Designing a minibinder for a Succinivibrio DUF1653 protein

The target is a DUF1653 domain-containing protein from Succinivibrio. Its site consists mostly of strands, with exposed backbone and hydrophobic side chains bordered by charged residues. All structures and binding effects here are computed rather than measured, so they may be mistaken.

Target sequence: MTRPEPLNGEIFKHFKNNYYHIICVGHHSETEERMVVYERISKDDYLKDGSVIPVMEPCIRPLEMFMSEVDHQKYPDVEQKYRFERI

Starting binder, 93 residues: DLLLEISAIFVRDDEGLGFLVVRIKTKSGRYVFIIPAKEKRRSRGSRTITIDKKKVARVLKRAEKDEGLKNAVKLLLRALRELEKRGIKIRIR

Backbone model:
Amino acid sequence: MTRPEPLNGEIFKHFKNNYYHIICVGHHSETEERMVVYERISKDDYLKDGSVIPVMEPCIRPLEMFMSEVDHQKYPDVEQKYRFERI
Amino acid sequence: DLLLEISAIFVRDDEGLGFLVVRIKTKSGRYVFIIPAKEKRRSRGSRTITIDKKKVARVLKRAEKDEGLKNAVKLLLRALRELEKRGIKIRIR
């Protein structure tokens, strides 16, 4: 039982408390692996009025890695279950 | 099918491998292509995106047996030609 995949425009919080905006999800053209394209945004502007303001160049990673759980042995003080959680 | 919007961005993964992400909107739907690519920034500020010719040929060969993929590849090729008309240098090598 897996969580819903990221949708275009959604905002996620990384367990280190940075905010990320989802640009799109697609397939790697050769391997067909699902990939998510996303970008870090200004947390302060988002909390102030919901503005989505990119602060870094966009990046990409495998969808499975994006949706994975926090390693609580490595990060025992983190309460968040998933590395990125929808907000 | 009528091409309404196209956009392309270049991104890198955690290992530094580059990808061209092409998003296409038509009357019938939305399409996303994520293609391994290299970026070269020129001294005058322009940039060139290079896509491996063998990788494109592989996609085209698979499309011969899949009508849905064949249509999607046609849309991708149309979008790439349109992006070149708008001054974005894309080379398939």

The binder's first strand runs along target P58 to I60, its second covers M35 and V37, and its third follows C24 to S29. Its first helix faces the target's acidic E30 and E32. Each round alters the incumbent, the best design so far.

As long as D14Q and I34S are included, the binder is expected to fall far below the starting design. Binder D14, in a loop, forms a salt bridge with target R61, while I34, on the third strand, rests against target G26, H27, M35 and I60. The changes remove a charge and a hydrophobic side chain, but the variant cannot be placed reliably, so the cause stays open.

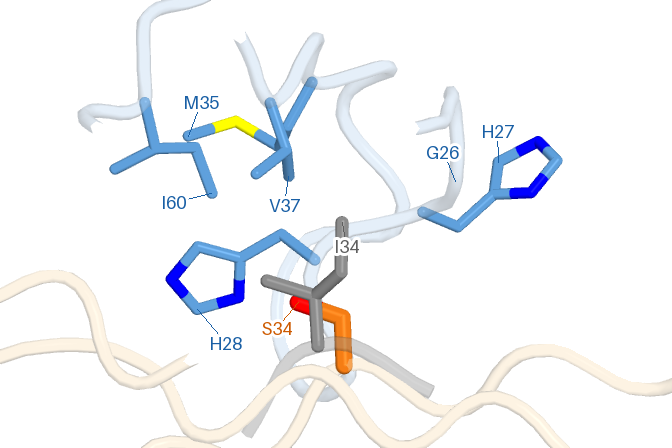
I34S overlaid on the earlier pose near target G26, H27, M35 and I60, with the old side chain gray, the new orange and the target's residues blue. In every panel, a dashed line is a polar contact in that particular model; the text follows the consensus of the predictions, so the two can differ.

The R12L, D13Q variant is compared with the incumbent, and its predicted binding is far worse. On the first strand, binder R12 pairs its backbone with target I60, and D13 leans against the same residue. Leucine could keep that backbone bond in principle, but no dependable complex emerges.

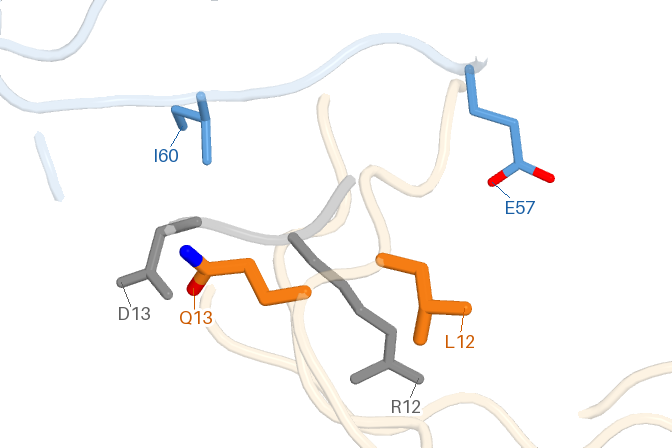
R12L and D13Q overlaid on the earlier pose near target E57 and I60.

Together, P36W and R58Y sharply reduce predicted affinity. Binder P36 sits against target H28, whereas tryptophan only grazes H28 and E30. On the helix, Y58 touches target E30 but lacks arginine's salt bridge, and binder D13 loses contact with I60. Poorer fit and lost charge pairing may both contribute.

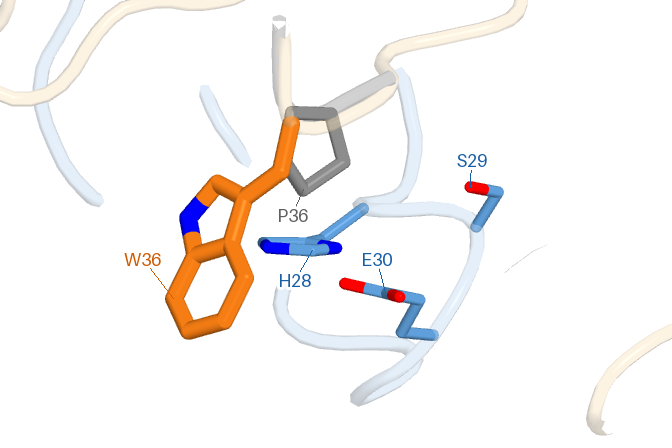
P36W beside target H28, S29 and E30.

For modelled binding, R12Q with F19L is very harmful. Binder F19, on the second strand, covers target H28, M35 and I60, and R12 bonds to the I60 backbone. Leucine may cover this patch less well than a flat ring, though the variant's placement is too uncertain to tell.

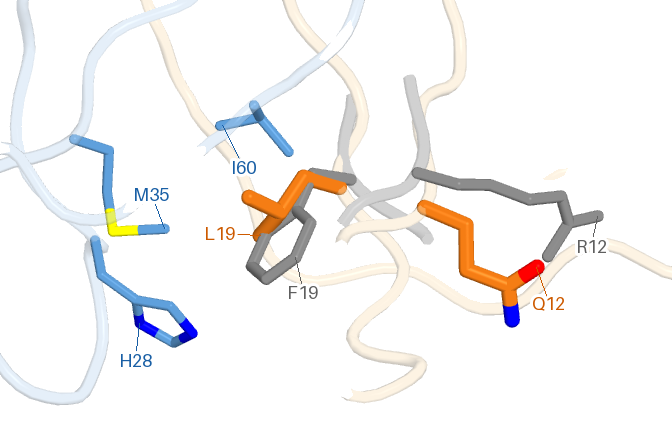
F19L and R12Q near target H28, M35 and I60.

With D13Q and K55F, the binder is predicted to trail the incumbent badly. Binder D13 touches target I60, and K55 reaches from the helix to form a salt bridge with E30. The new contacts are unresolved, but phenylalanine cannot supply that charge.

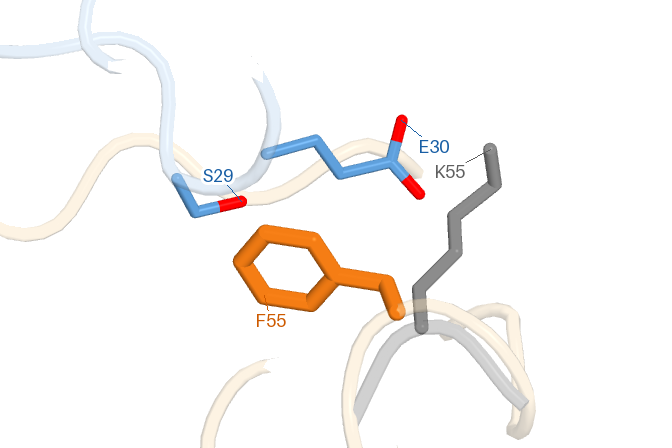
K55F overlaid on the earlier pose near target S29 and E30.

The V11A, R12K variant is judged better in predicted binding and becomes the incumbent. Binder A11 still touches target P58, C59 and I60, while K12 keeps the backbone bond to I60 and adds one to P58. The smaller alanine may let the strands pair more closely, although its effect cannot be separated from lysine's.

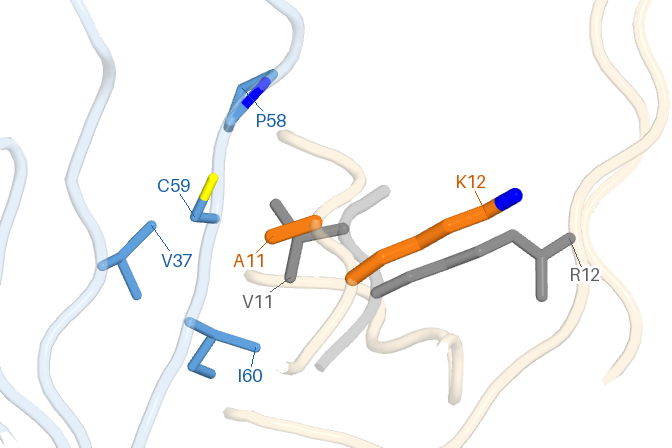
V11A and R12K beside target V37, P58, C59 and I60.

The F10Q and D13N substitutions greatly lower computed affinity. On the first strand, binder F10 merely brushes target P58, and D13 lies against I60. These modest contacts do not explain the drop, and the variant has no trustworthy placement.

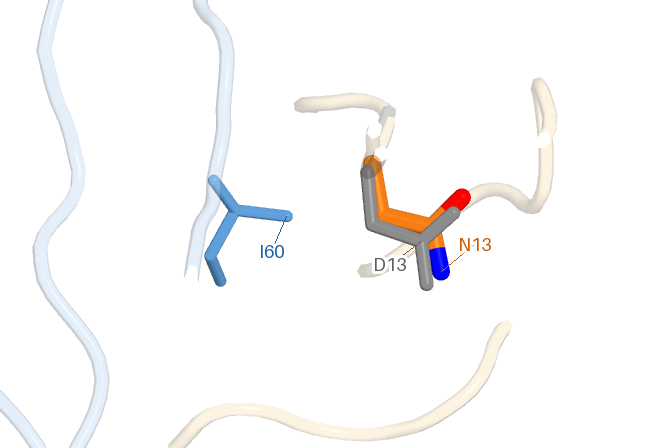
D13N beside target I60.

For predicted binding, F10A with K55S is very damaging. Binder A10 skims target P58 as phenylalanine does, but neighboring A11 loses contact with C59. Binder S55 replaces the salt bridge to target E30 with a hydrogen bond, plausibly a poorer match for an acidic side chain.

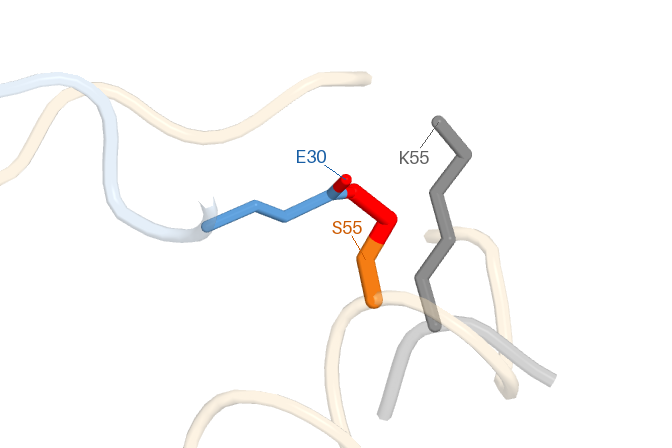
K55S beside target E30.

Carrying F19V and K55D, the binder is expected to underperform the incumbent. Binder V19 retains target I60 but loses the ring's contact with H28. D55 puts a negative charge near target E30, and binder R58 loses its salt bridge there. Repulsion and reduced coverage are both likely costs.

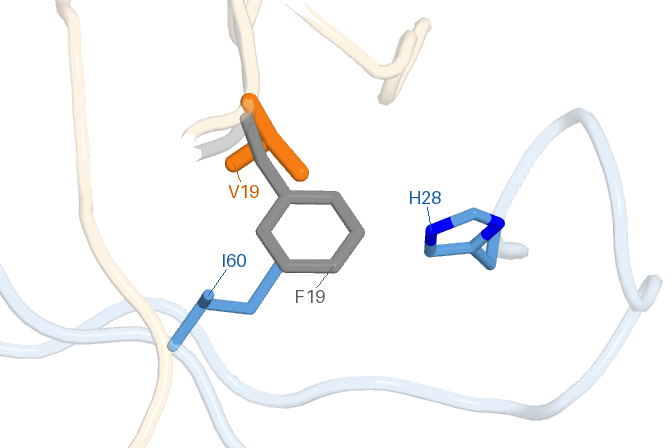
F19V near target H28 and I60.

Set against the incumbent, the I34A, K55R variant has better predicted binding, and both changes carry forward. Binder A34 gives up isoleucine's hydrophobic contacts but keeps its bonds to target S29, and both A34 and V32 gain backbone bonds to H27. A small side chain may let the third strand settle against the target's strand. R55 keeps the salt bridge to target E30, while binder R58 loses its own. Either change could account for the gain.

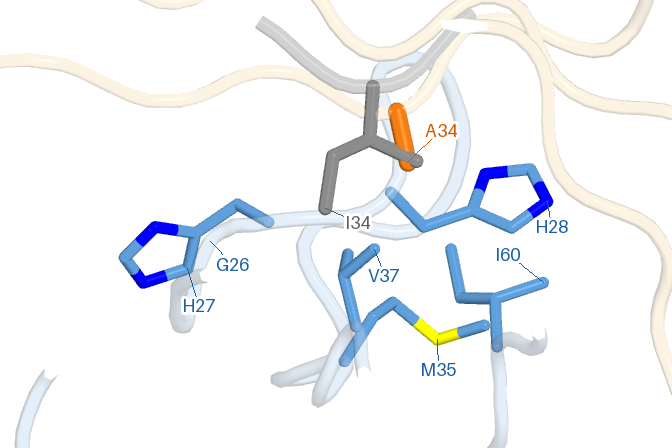
I34A near target G26, H27, M35 and I60.

Combining V32A and D66R reduces predicted affinity. Binder A32 keeps its backbone bond to target H27 but loses valine's contacts with C24, V25 and G26. In a binder loop, R66 turns a like-charge encounter with target E32 into a salt bridge. The lost packing may outweigh the improved charge match.

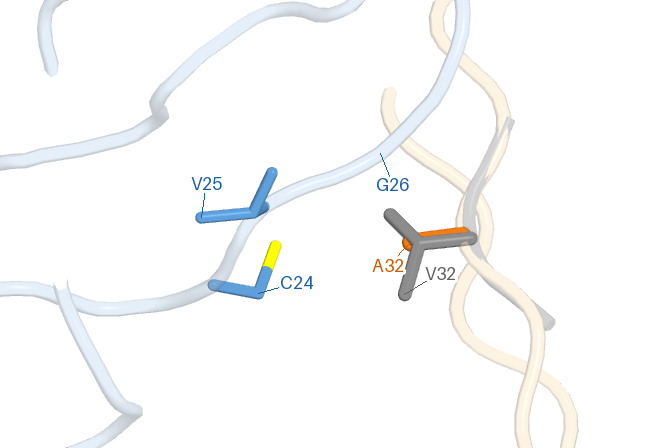
V32A beside target C24, V25 and G26.

For computed binding, F19I with A34L is highly detrimental, leaving no credible complex. Binder F19 spans target H28 and I60, and A34 pairs with the H27 and S29 backbone. Removing the ring while enlarging alanine may disturb both arrangements.

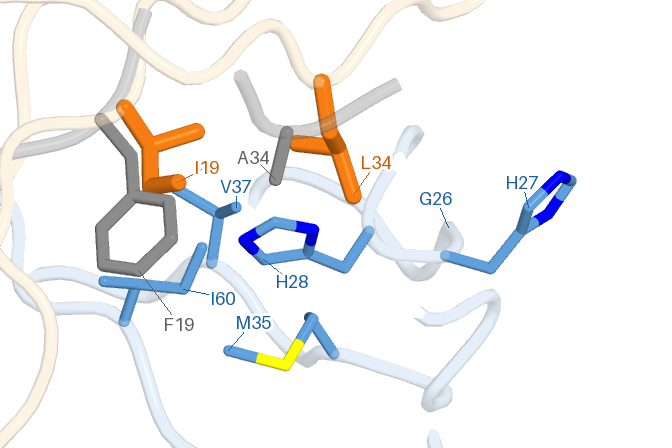
A34L and F19I near target H27, H28, M35 and I60.

With F19Q and V32Q present, the binder is expected to lag far behind the incumbent. Binder F19 covers target H28 and I60, and V32 covers C24 to G26. Polar amides probably suit these surfaces poorly, though the new contacts cannot be established.

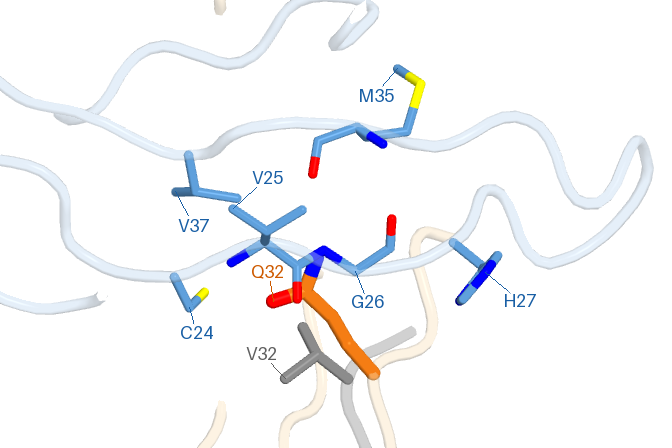
V32Q overlaid on the earlier pose near target C24, V25, G26 and H27.

The P36K, R41M variant is rated worse than the incumbent in modelled binding. Binder P36 nestles against target H28 and E30, while lysine hardly reaches H28. On the fourth strand, M41 loses arginine's salt bridge to target E57 and finds no lasting contact. Binder R58 regains its bridge to E30, apparently without making up the difference.

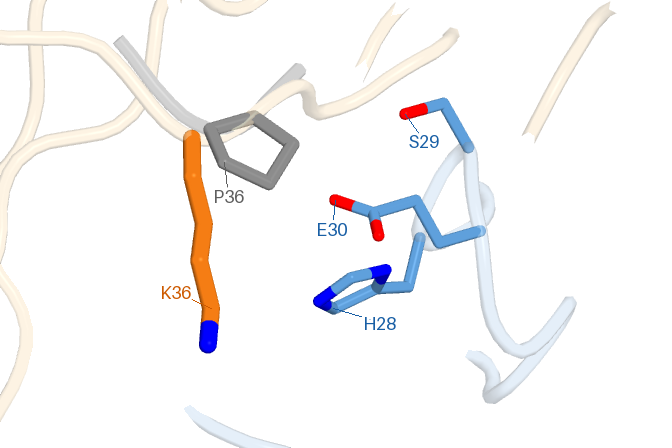
P36K beside target H28, S29 and E30.

The K12S and I35V changes cut predicted affinity steeply. Binder K12 bonds through its backbone to target P58 and I60, and I35 rests on S29. Serine could weaken the strand and valine has less reach, but without a reliable placement these remain guesses.

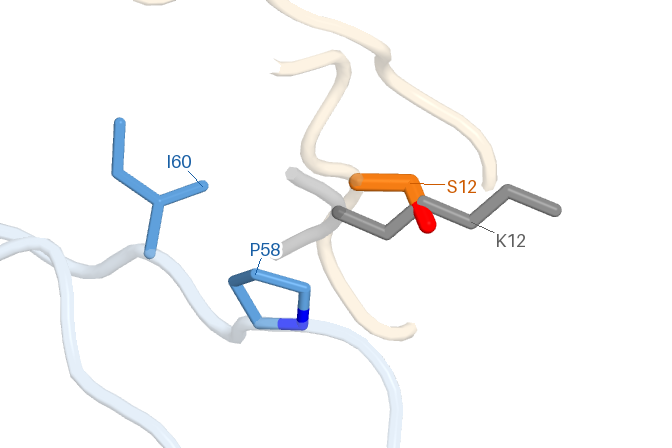
K12S beside target P58 and I60.

For predicted binding, D13M with A34L is harmful. Binder L34 restores packing against target G26, H27, M35 and I60 but loses alanine's backbone bond to H27, suggesting that bulk here obstructs strand pairing. M13 still touches target I60 and adds a backbone bond to R61, while binder D14 loses its R61 salt bridge, another possible cost.

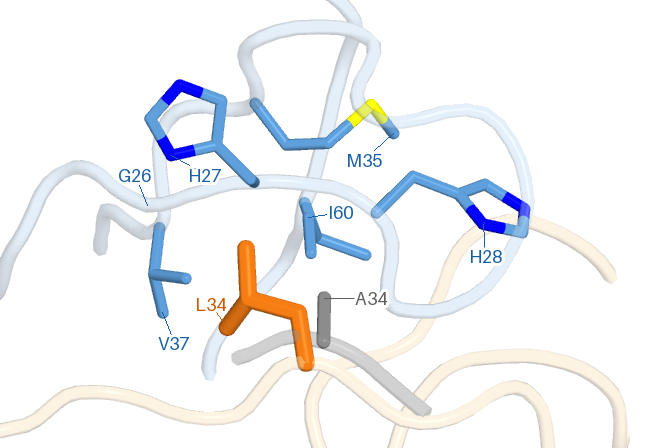
A34L near target G26, H27, M35 and I60.

As long as R55H and V59H are included, the binder is predicted to fall well short of the incumbent, by a large margin. On the helix, H55 trades the salt bridge to target E30 for a hydrogen bond. H59 keeps valine's contact with E30 and adds a bond to the S29 backbone. Binder R58 regains its E30 bridge, but mostly neutral histidine may be a poor substitute at position 55.

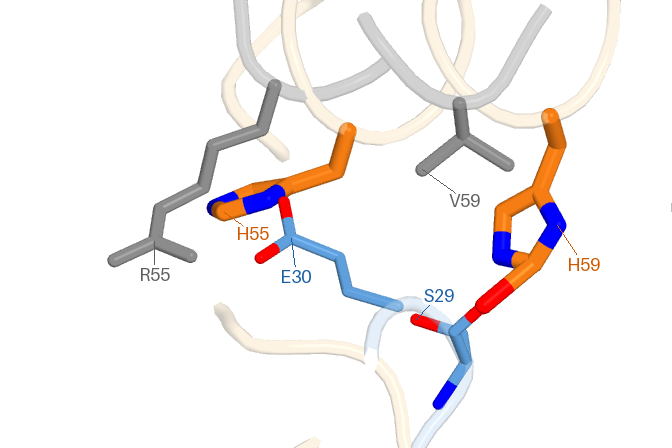
V59H and R55H beside target S29 and E30.

The best design overall carries V11A, R12K, I34A and K55R. Its interface is confidently modelled, and it is predicted to bind better than the start.

Final sequence: DLLLEISAIFAKDDEGLGFLVVRIKTKSGRYVFAIPAKEKRRSRGSRTITIDKKRVARVLKRAEKDEGLKNAVKLLLRALRELEKRGIKIRIR

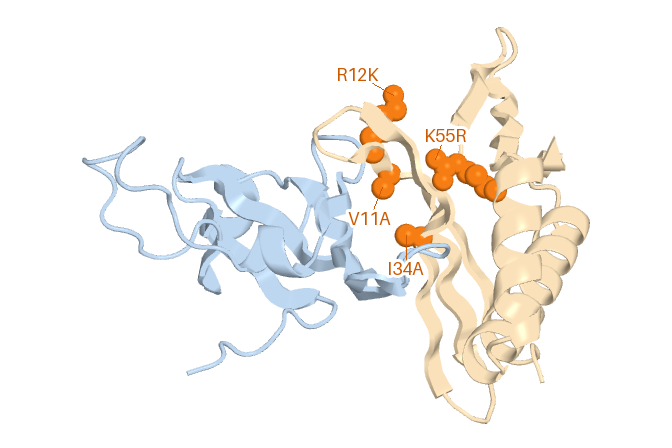
The final complex, with the target pale blue, the binder pale orange and side chains that differ from the start as orange spheres.

Because every round pairs its changes, preferences at single positions are inferences. The predictions favor backbone pairing on both sides of the site: binder K12 with target P58 and I60, and binder V32 and A34 along target H27 to S29. Alanine at binder positions 11 and 34 appears to make room for this. Hydrophobic coverage is favored elsewhere, with the binder's aromatic F19 over target H28 and I60, V32 over C24 to G26, and compact P36 against H28.

Around this core, the predictions favor complementary charges: a positive side chain at binder position 55 for target E30, binder R41 for E57, and binder D14 for R61. They also favor keeping binder F10 and D13, for reasons the contacts leave unclear. They disfavor leucine at binder position 34, smaller or polar replacements at 19 and 32, long or bulky ones at 36, and neutral or acidic ones at 55.